The binder covers a surface of the putative antitermination protein Q from Escherichia coli where a glycine-containing loop lies beside a helix bearing acidic, nonpolar and basic side chains. The starting design is a helical minibinder of 88 residues. All structures and binding effects described here are computed, not measured.

Target sequence: MRDIQMVLERWGAWAASGNTGVDYSPIAAGFKGLLPSTAKPRPACSDDDGLIIENCLTRLKKKKPDEYSLLVAHYLLRISKRQIARTRKKSEKAIRIEMQIAEGFIDGCLSMLGVRLEMDDWLPKKVKND

Starting binder: SEFEDYANLARMQLKRFVIYRKKYKMSMEEAIEGVLEKLKNYSPEVREIYRRKLKELGEEGEGLSKKELNKLVDKLAEEIAEEILKLQ

The two are predicted to dock like this:
Amino acid sequence: MRDIQMVLERWGAWAASGNTGVDYSPIAAGFKGLLPSTAKPRPACSDDDGLIIENCLTRLKKKKPDEYSLLVAHYLLRISKRQIARTRKKSEKAIRIEMQIAEGFIDGCLSMLGVRLEMDDWLPKKVKND
Amino acid sequence: SEFEDYANLARMQLKRFVIYRKKYKMSMEEAIEGVLEKLKNYSPEVREIYRRKLKELGEEGEGLSKKELNKLVDKLAEEIAEEILKLQ
């Protein structure tokens, strides 16, 4: 079972390096003053994986732009779910639920495309015991 | 919609071409063939649409700013989608 959170973390690192051509500044402006200043490197996905994931994110943006912005804020801009909740004047529980819905959309897109990500060959899979 | 699905996939492939040309420093022909390899399961007619539009992107994209290049990518992706739908 794919760990969609790890996938999106790797996408966020890839996208932050400027490879996408996408302008995230409108979303970043909504969190001005909250952006972390950390310089710690984080592992990125390959360009091939990044493009596939960005394709899925573009589909989400067209259908549910608020959910798309949650993924960008959390995974690319590294804003905590708690800080997102404060900014949007929502409970943290509401943000966690919206985030899970957005994550499920991307996971569903990847499954529908039938594509195998390069990272699927080396990322740990979630193992669930009955 | 079907158009949006085709345009979205085309946009991904055109962005792949730009990465091949600018980041990987591939020649025009190498970048085109690299993208077409990702499209090997598509019909020859669809692959020829991509070949023409990728060549157009490489020629017309020379010297464009990042913003101008992104607009060209969006335009050509929609043109690819339109041509694919005409095959049906």

Each mutant alters the binder and is compared with the working design, the best so far.

## Mutant 1: positions 19, 23 and 66

With Ile19 to Val and Lys23 to Arg in helix 1, and Lys66 to Arg in helix 4, the binder is predicted to rank below the starting design. Ile19 packs against the target's Asp47 and Leu51, whereas the shorter valine only grazes the surface. Arg23 keeps the salt bridge to target Asp47 and adds backbone hydrogen bonds, and Arg66 meets target Asp23. These gains may not repay the lost packing.

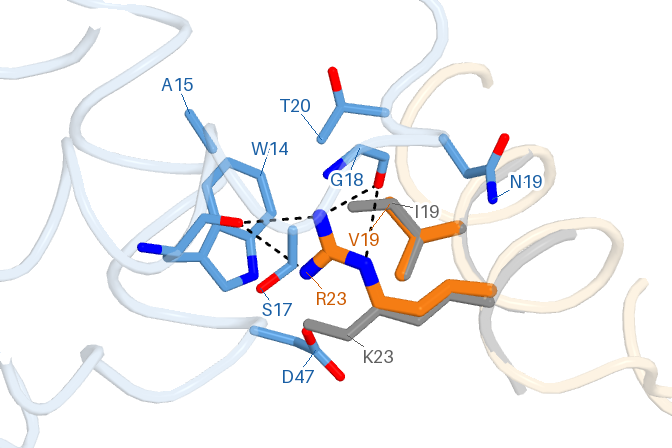
Lys23 to Arg and Ile19 to Val near target Trp14, Gly18 and Asp47, with the old binder overlaid on the new pose, old side chains gray, new ones orange and target residues blue. Throughout, dashed lines are the polar contacts of just the one model drawn; only those that persist from model to model count as bonds in the text.

## Mutant 2: positions 12 and 24

Carrying Met12 to Tyr and Tyr24 to His, both in helix 1, the binder forms a far weaker predicted interaction. Met12 normally lies against the target's Leu51, Ile52 and Asn55, and Tyr24 hydrogen-bonds to target Asp47. A rigid ring may not fit where flexible methionine does, but the mutant has no reliable pose to show this.

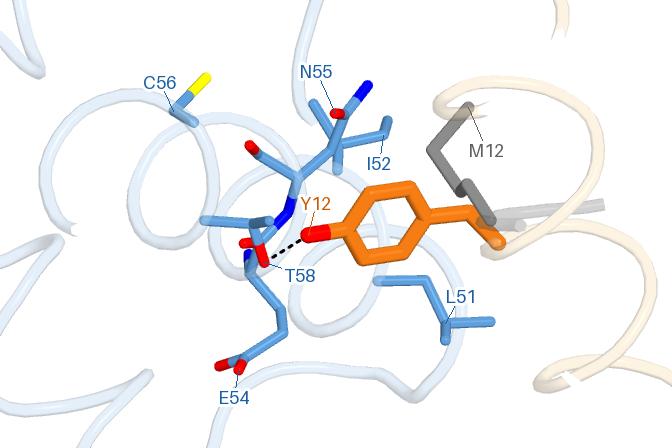
Met12 to Tyr beside target Leu51, Ile52 and Asn55.

## Mutant 3: positions 19, 23 and 24

When Ile19 to Trp, Lys23 to Asn and Tyr24 to Lys are applied in helix 1, binding is expected to weaken greatly. All three original residues touch the target's Asp47. The mutant cannot be placed with confidence, so crowding by tryptophan and loss of the Lys23 salt bridge remain only possible causes.

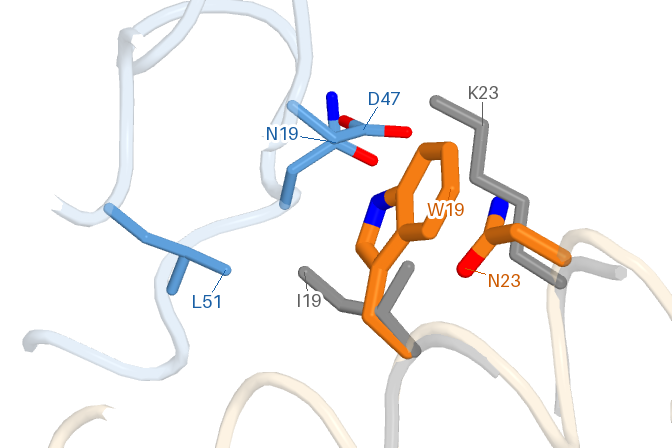
Ile19 to Trp and Lys23 to Asn, superimposed on the earlier design's pose, near target Asn19, Asp47 and Leu51.

## Mutant 4: positions 8 and 38

With Asn8 to Phe in helix 1 and Lys38 to Tyr in helix 2, the binder is predicted to rank far below the starting design. Phe8 rests on the target's Asn55 and Arg59 but cannot make asparagine's side-chain hydrogen bonds to Asn55. Tyr38 replaces a salt bridge to target Asp48 with a hydrogen bond. Both put aromatic bulk against polar groups, a plausible cost.

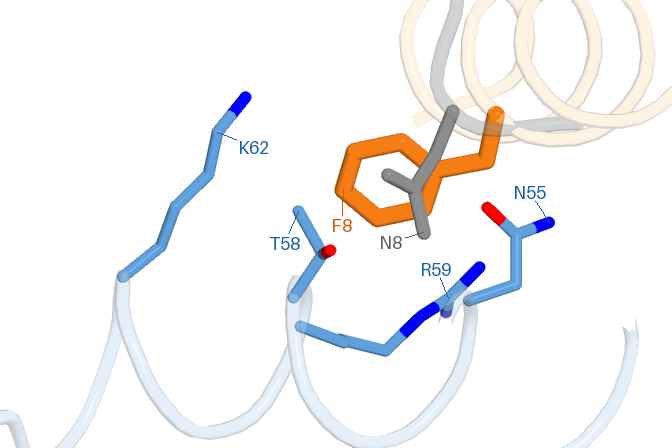
Asn8 to Phe near target Asn55, Thr58 and Arg59.

## Mutant 5: positions 2 and 15

Carrying Glu2 to Leu and Lys15 to Leu in helix 1, the binder forms a stronger predicted interaction. Position 2 makes no lasting contact with either side chain. Lys15 only brushes the target, whereas leucine packs on the loop's Gly21 and Val22, a nonpolar match that probably explains the gain. Binder Arg11 also gains a hydrogen bond to target Thr58, although the Lys38 salt bridge is lost. This mutant becomes the working design.

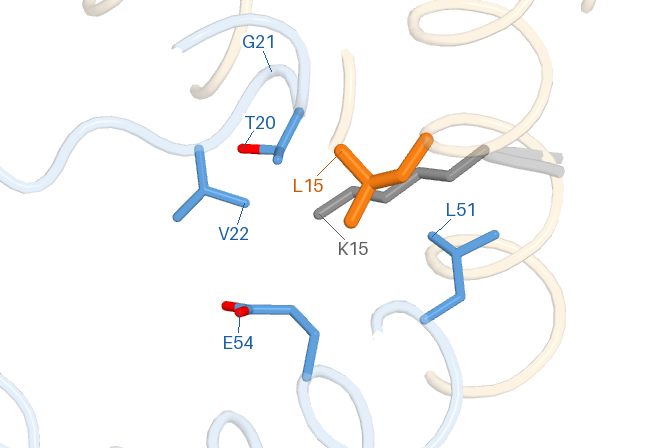
Lys15 to Leu near target Gly21, Val22 and Leu51.

## Mutant 6: positions 11 and 24

When Arg11 to Asn and Tyr24 to Lys are applied in helix 1, binding is expected to weaken. The shorter Asn11 loses the hydrogen bond to target Thr58, and binder Lys66 loses one to the backbone of target Gly18. Lys24 turns the hydrogen bond with target Asp47 into a salt bridge, which apparently does not compensate.

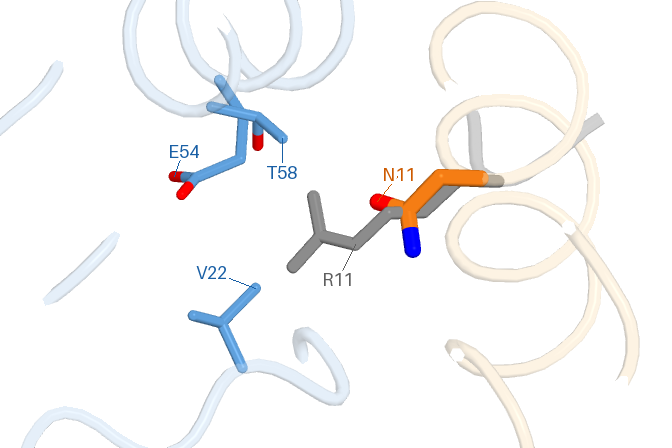
Arg11 to Asn near target Glu54 and Thr58.

## Mutant 7: positions 12 and 67

With Met12 to Leu in helix 1 and Lys67 to Tyr in helix 4, the binder is predicted to rank alongside the working design. Leucine preserves the packing on target Leu51 and also meets Asn55, suggesting that a similarly sized aliphatic group serves here. Position 67 skims target Asp23 either way. Neither change is kept.

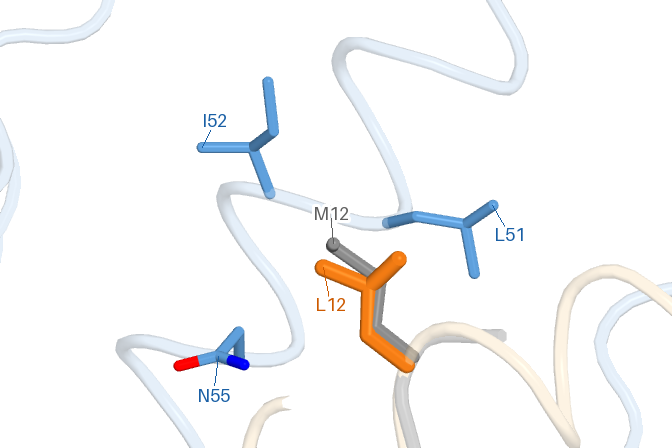
Met12 to Leu beside target Leu51, Ile52 and Asn55.

## Mutant 8: positions 15 and 66

Carrying Leu15 to Trp in helix 1 and Lys66 to Asp in helix 4, the binder forms a weaker predicted interaction. Tryptophan stays on the target's Gly21 but no longer packs on Val22. Lys66 hydrogen-bonds to the backbone of target Gly18 and lies against Val22 and Asp23, while the short, acidic Asp66 holds none of these. Both changes seem to loosen the grip on the loop.

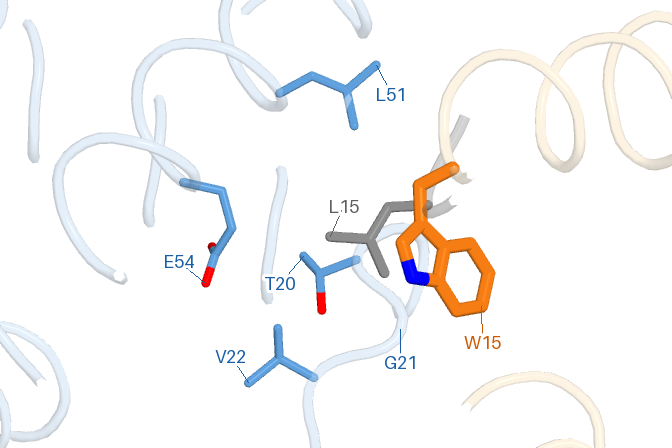
Leu15 to Trp near target Gly21 and Val22.

## Mutant 9: positions 8 and 30

When Asn8 to Pro in helix 1 and Glu30 to Lys in helix 2 are applied, binding is expected to strengthen. Position 30 stays clear of the target. Proline gives up hydrogen bonds to the target's Asn55 and Lys62 and packs on Thr58 and Arg59. Binder Met12 now reaches target Asn55, and binder Glu78 forms a salt bridge with Lys62. Proline often disrupts helices, but here its compact ring may let the surfaces settle together. Both changes enter the working design.

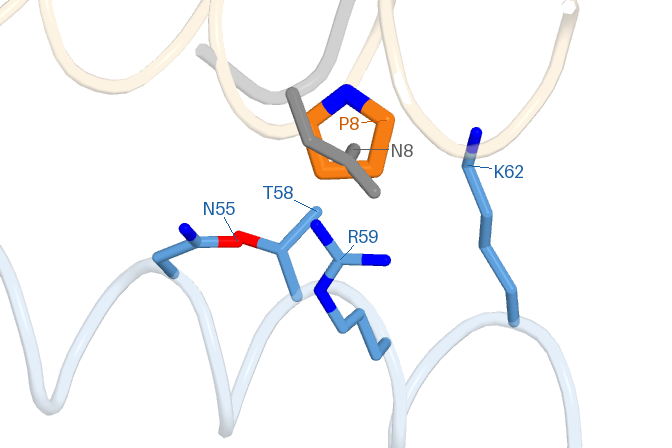
Asn8 to Pro near target Asn55, Thr58, Arg59 and Lys62.

## Mutant 10: positions 19 and 67

With Ile19 to Asn in helix 1 and Lys67 to His in helix 4, the binder is predicted to rank far below the working design. Ile19 here packs on the target's Trp14, Thr20 and Leu51. Asparagine trades that for a hydrogen bond to target Asp47, and His67 adds one to target Asp23. Such bonds compete with water and appear a poor substitute for nonpolar packing.

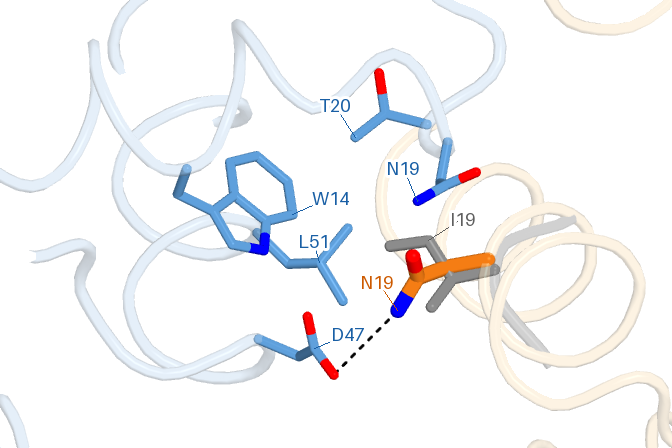
Ile19 to Asn near target Trp14, Asp47 and Leu51.

## Mutant 11: positions 19 and 78

Carrying Ile19 to Thr in helix 1 and Glu78 to Gln in helix 4, the binder forms a far weaker predicted interaction. Threonine is branched like isoleucine but smaller and polar, and it packs on target Asp47 instead of Trp14, Thr20 and Leu51. Neutral Gln78 loses the salt bridge to target Lys62. Either loss could contribute.

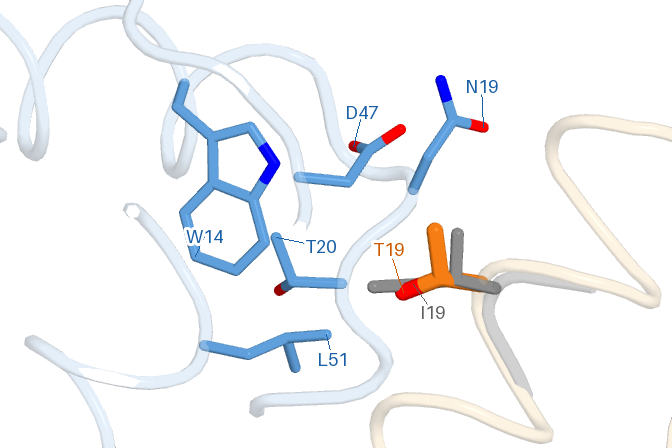
Ile19 to Thr near target Trp14, Asp47 and Leu51.

## Mutant 12: positions 5, 15 and 78

When Asp5 to Glu and Leu15 to Glu in helix 1 are applied with Glu78 to Asp in helix 4, binding is expected to weaken greatly. Positions 5 and 78 keep their charge yet lose their salt bridges to the target's Arg59 and Lys62, suggesting that length matters. Glu15 hydrogen-bonds to the backbone of target Gly21 but leaves Val22. Binder Arg11 also loses hold of target Glu54 and Thr58.

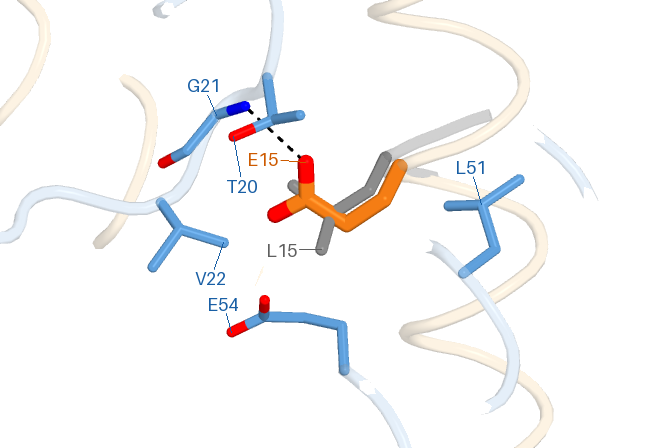
Leu15 to Glu near target Gly21, Val22 and Glu54.

## Mutant 13: positions 4, 9 and 70

With Glu4 to Asp and Leu9 to Gln in helix 1, and Asn70 to Ser in helix 4, the binder is predicted to rank above the working design. Positions 4 and 9 touch the target only lightly, before and after. Ser70 keeps asparagine's packing on target Asp23 but not on Val22. These contacts do not explain the gain. All three changes are carried forward.

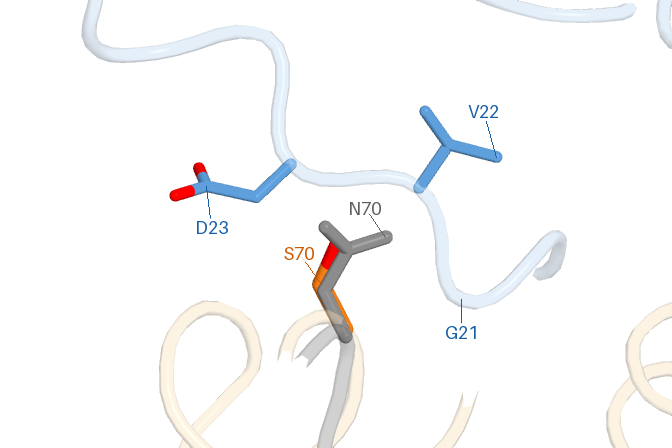
Asn70 to Ser near target Val22 and Asp23.

## Mutant 14: positions 69 and 70

Carrying Leu69 to Phe and Ser70 to Gly in helix 4, the binder forms a predicted interaction that roughly matches the working design's. A faint contact between Leu69 and target Gly21 disappears, as does the packing of Ser70 on target Asp23. Binder Val18 gains packing on target Thr20, perhaps offsetting small losses along the loop. The working design stands.

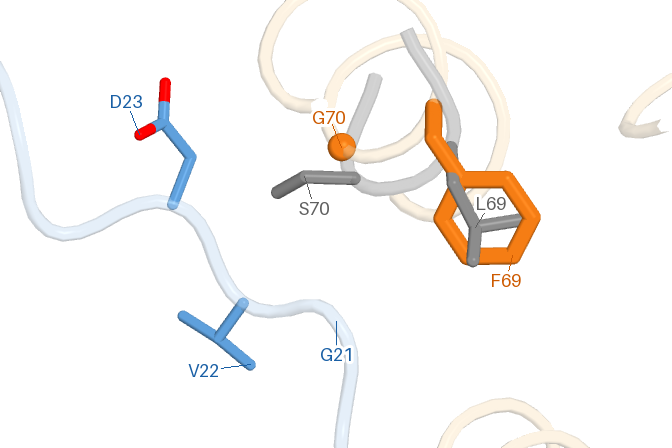
Ser70 to Gly and Leu69 to Phe near target Gly21, Val22 and Asp23.

## Mutant 15: positions 8, 15 and 67

When Pro8 to Asp and Leu15 to Ser in helix 1 are applied with Lys67 to Tyr in helix 4, binding is expected to weaken greatly. Asp8 exchanges proline's packing for salt bridges to the target's Arg59 and Lys62, and Tyr67 remains peripheral. Small, polar Ser15 no longer covers target Gly21 and Val22, and binder Arg11 loses target Glu54 and Thr58. The new charge pairs apparently cannot offset these losses.

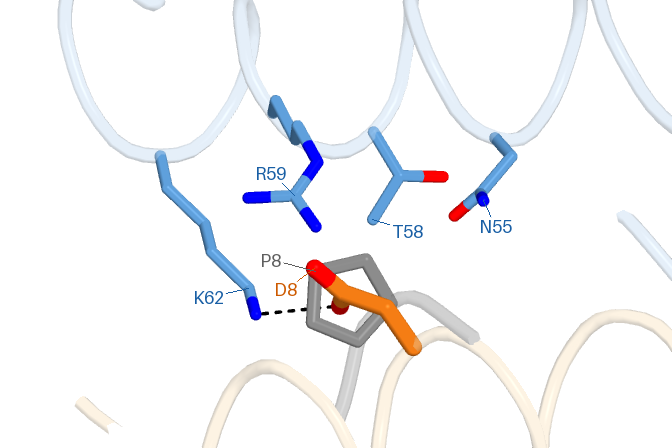
Pro8 to Asp near target Thr58, Arg59 and Lys62.

## Mutant 16: positions 15 and 54

With Leu15 to Arg in helix 1 and Leu54 to Met in helix 3, the binder is predicted to rank below the working design. Binder position 54 makes no lasting contact. Arg15 leaves target Gly21, packs on Val22 and Glu54, and hydrogen-bonds to Thr58. It seems to displace binder Arg11, which loses its bonds to those last two residues and ends up near the like charge of target Lys62.

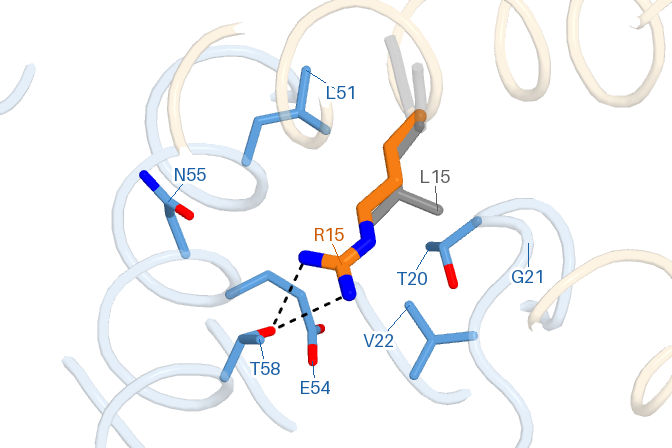
Leu15 to Arg near target Val22, Glu54 and Thr58.

## What the target wants

The best design is mutant 13, which has a confidently modelled interface and is predicted to bind far better than the start. It carries Glu2 to Leu, Glu4 to Asp, Asn8 to Pro, Leu9 to Gln, Lys15 to Leu, Glu30 to Lys and Asn70 to Ser.

Final binder: SLFDDYAPQARMQLLRFVIYRKKYKMSMEKAIEGVLEKLKNYSPEVREIYRRKLKELGEEGEGLSKKELSKLVDKLAEEIAEEILKLQ

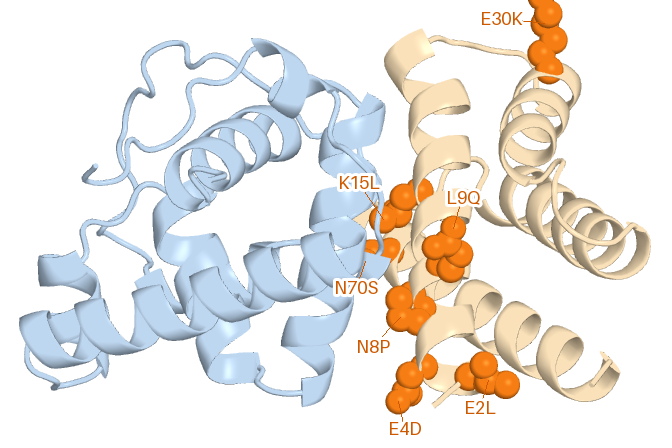
The whole final complex, with the target pale blue, the binder pale orange and side chains that differ from the start as orange spheres.

The predictions favor medium-sized aliphatic side chains along helix 1: Met or Leu at 12 against target Leu51 and Asn55, Leu15 against target Gly21 and Val22, and Ile19 against target Trp14 and Leu51. Compact Pro8 suits the target's Thr58 and Arg59.

Around these, the favored design pairs binder Asp5 with target Arg59, Arg11 with target Glu54 and Thr58, Arg16 and Lys38 with target Asp48, and Lys23 and Tyr24 with target Asp47. Binder Lys66 holds the target's loop, while positions 67, 69 and 70 appear more tolerant.

Because every mutant combines changes, individual assignments remain inferences. Still, the predictions argue against aromatic bulk at 8, 12, 15 and 19, against smaller or polar residues at 15 and 19, and against giving up nonpolar packing to gain a hydrogen bond or salt bridge.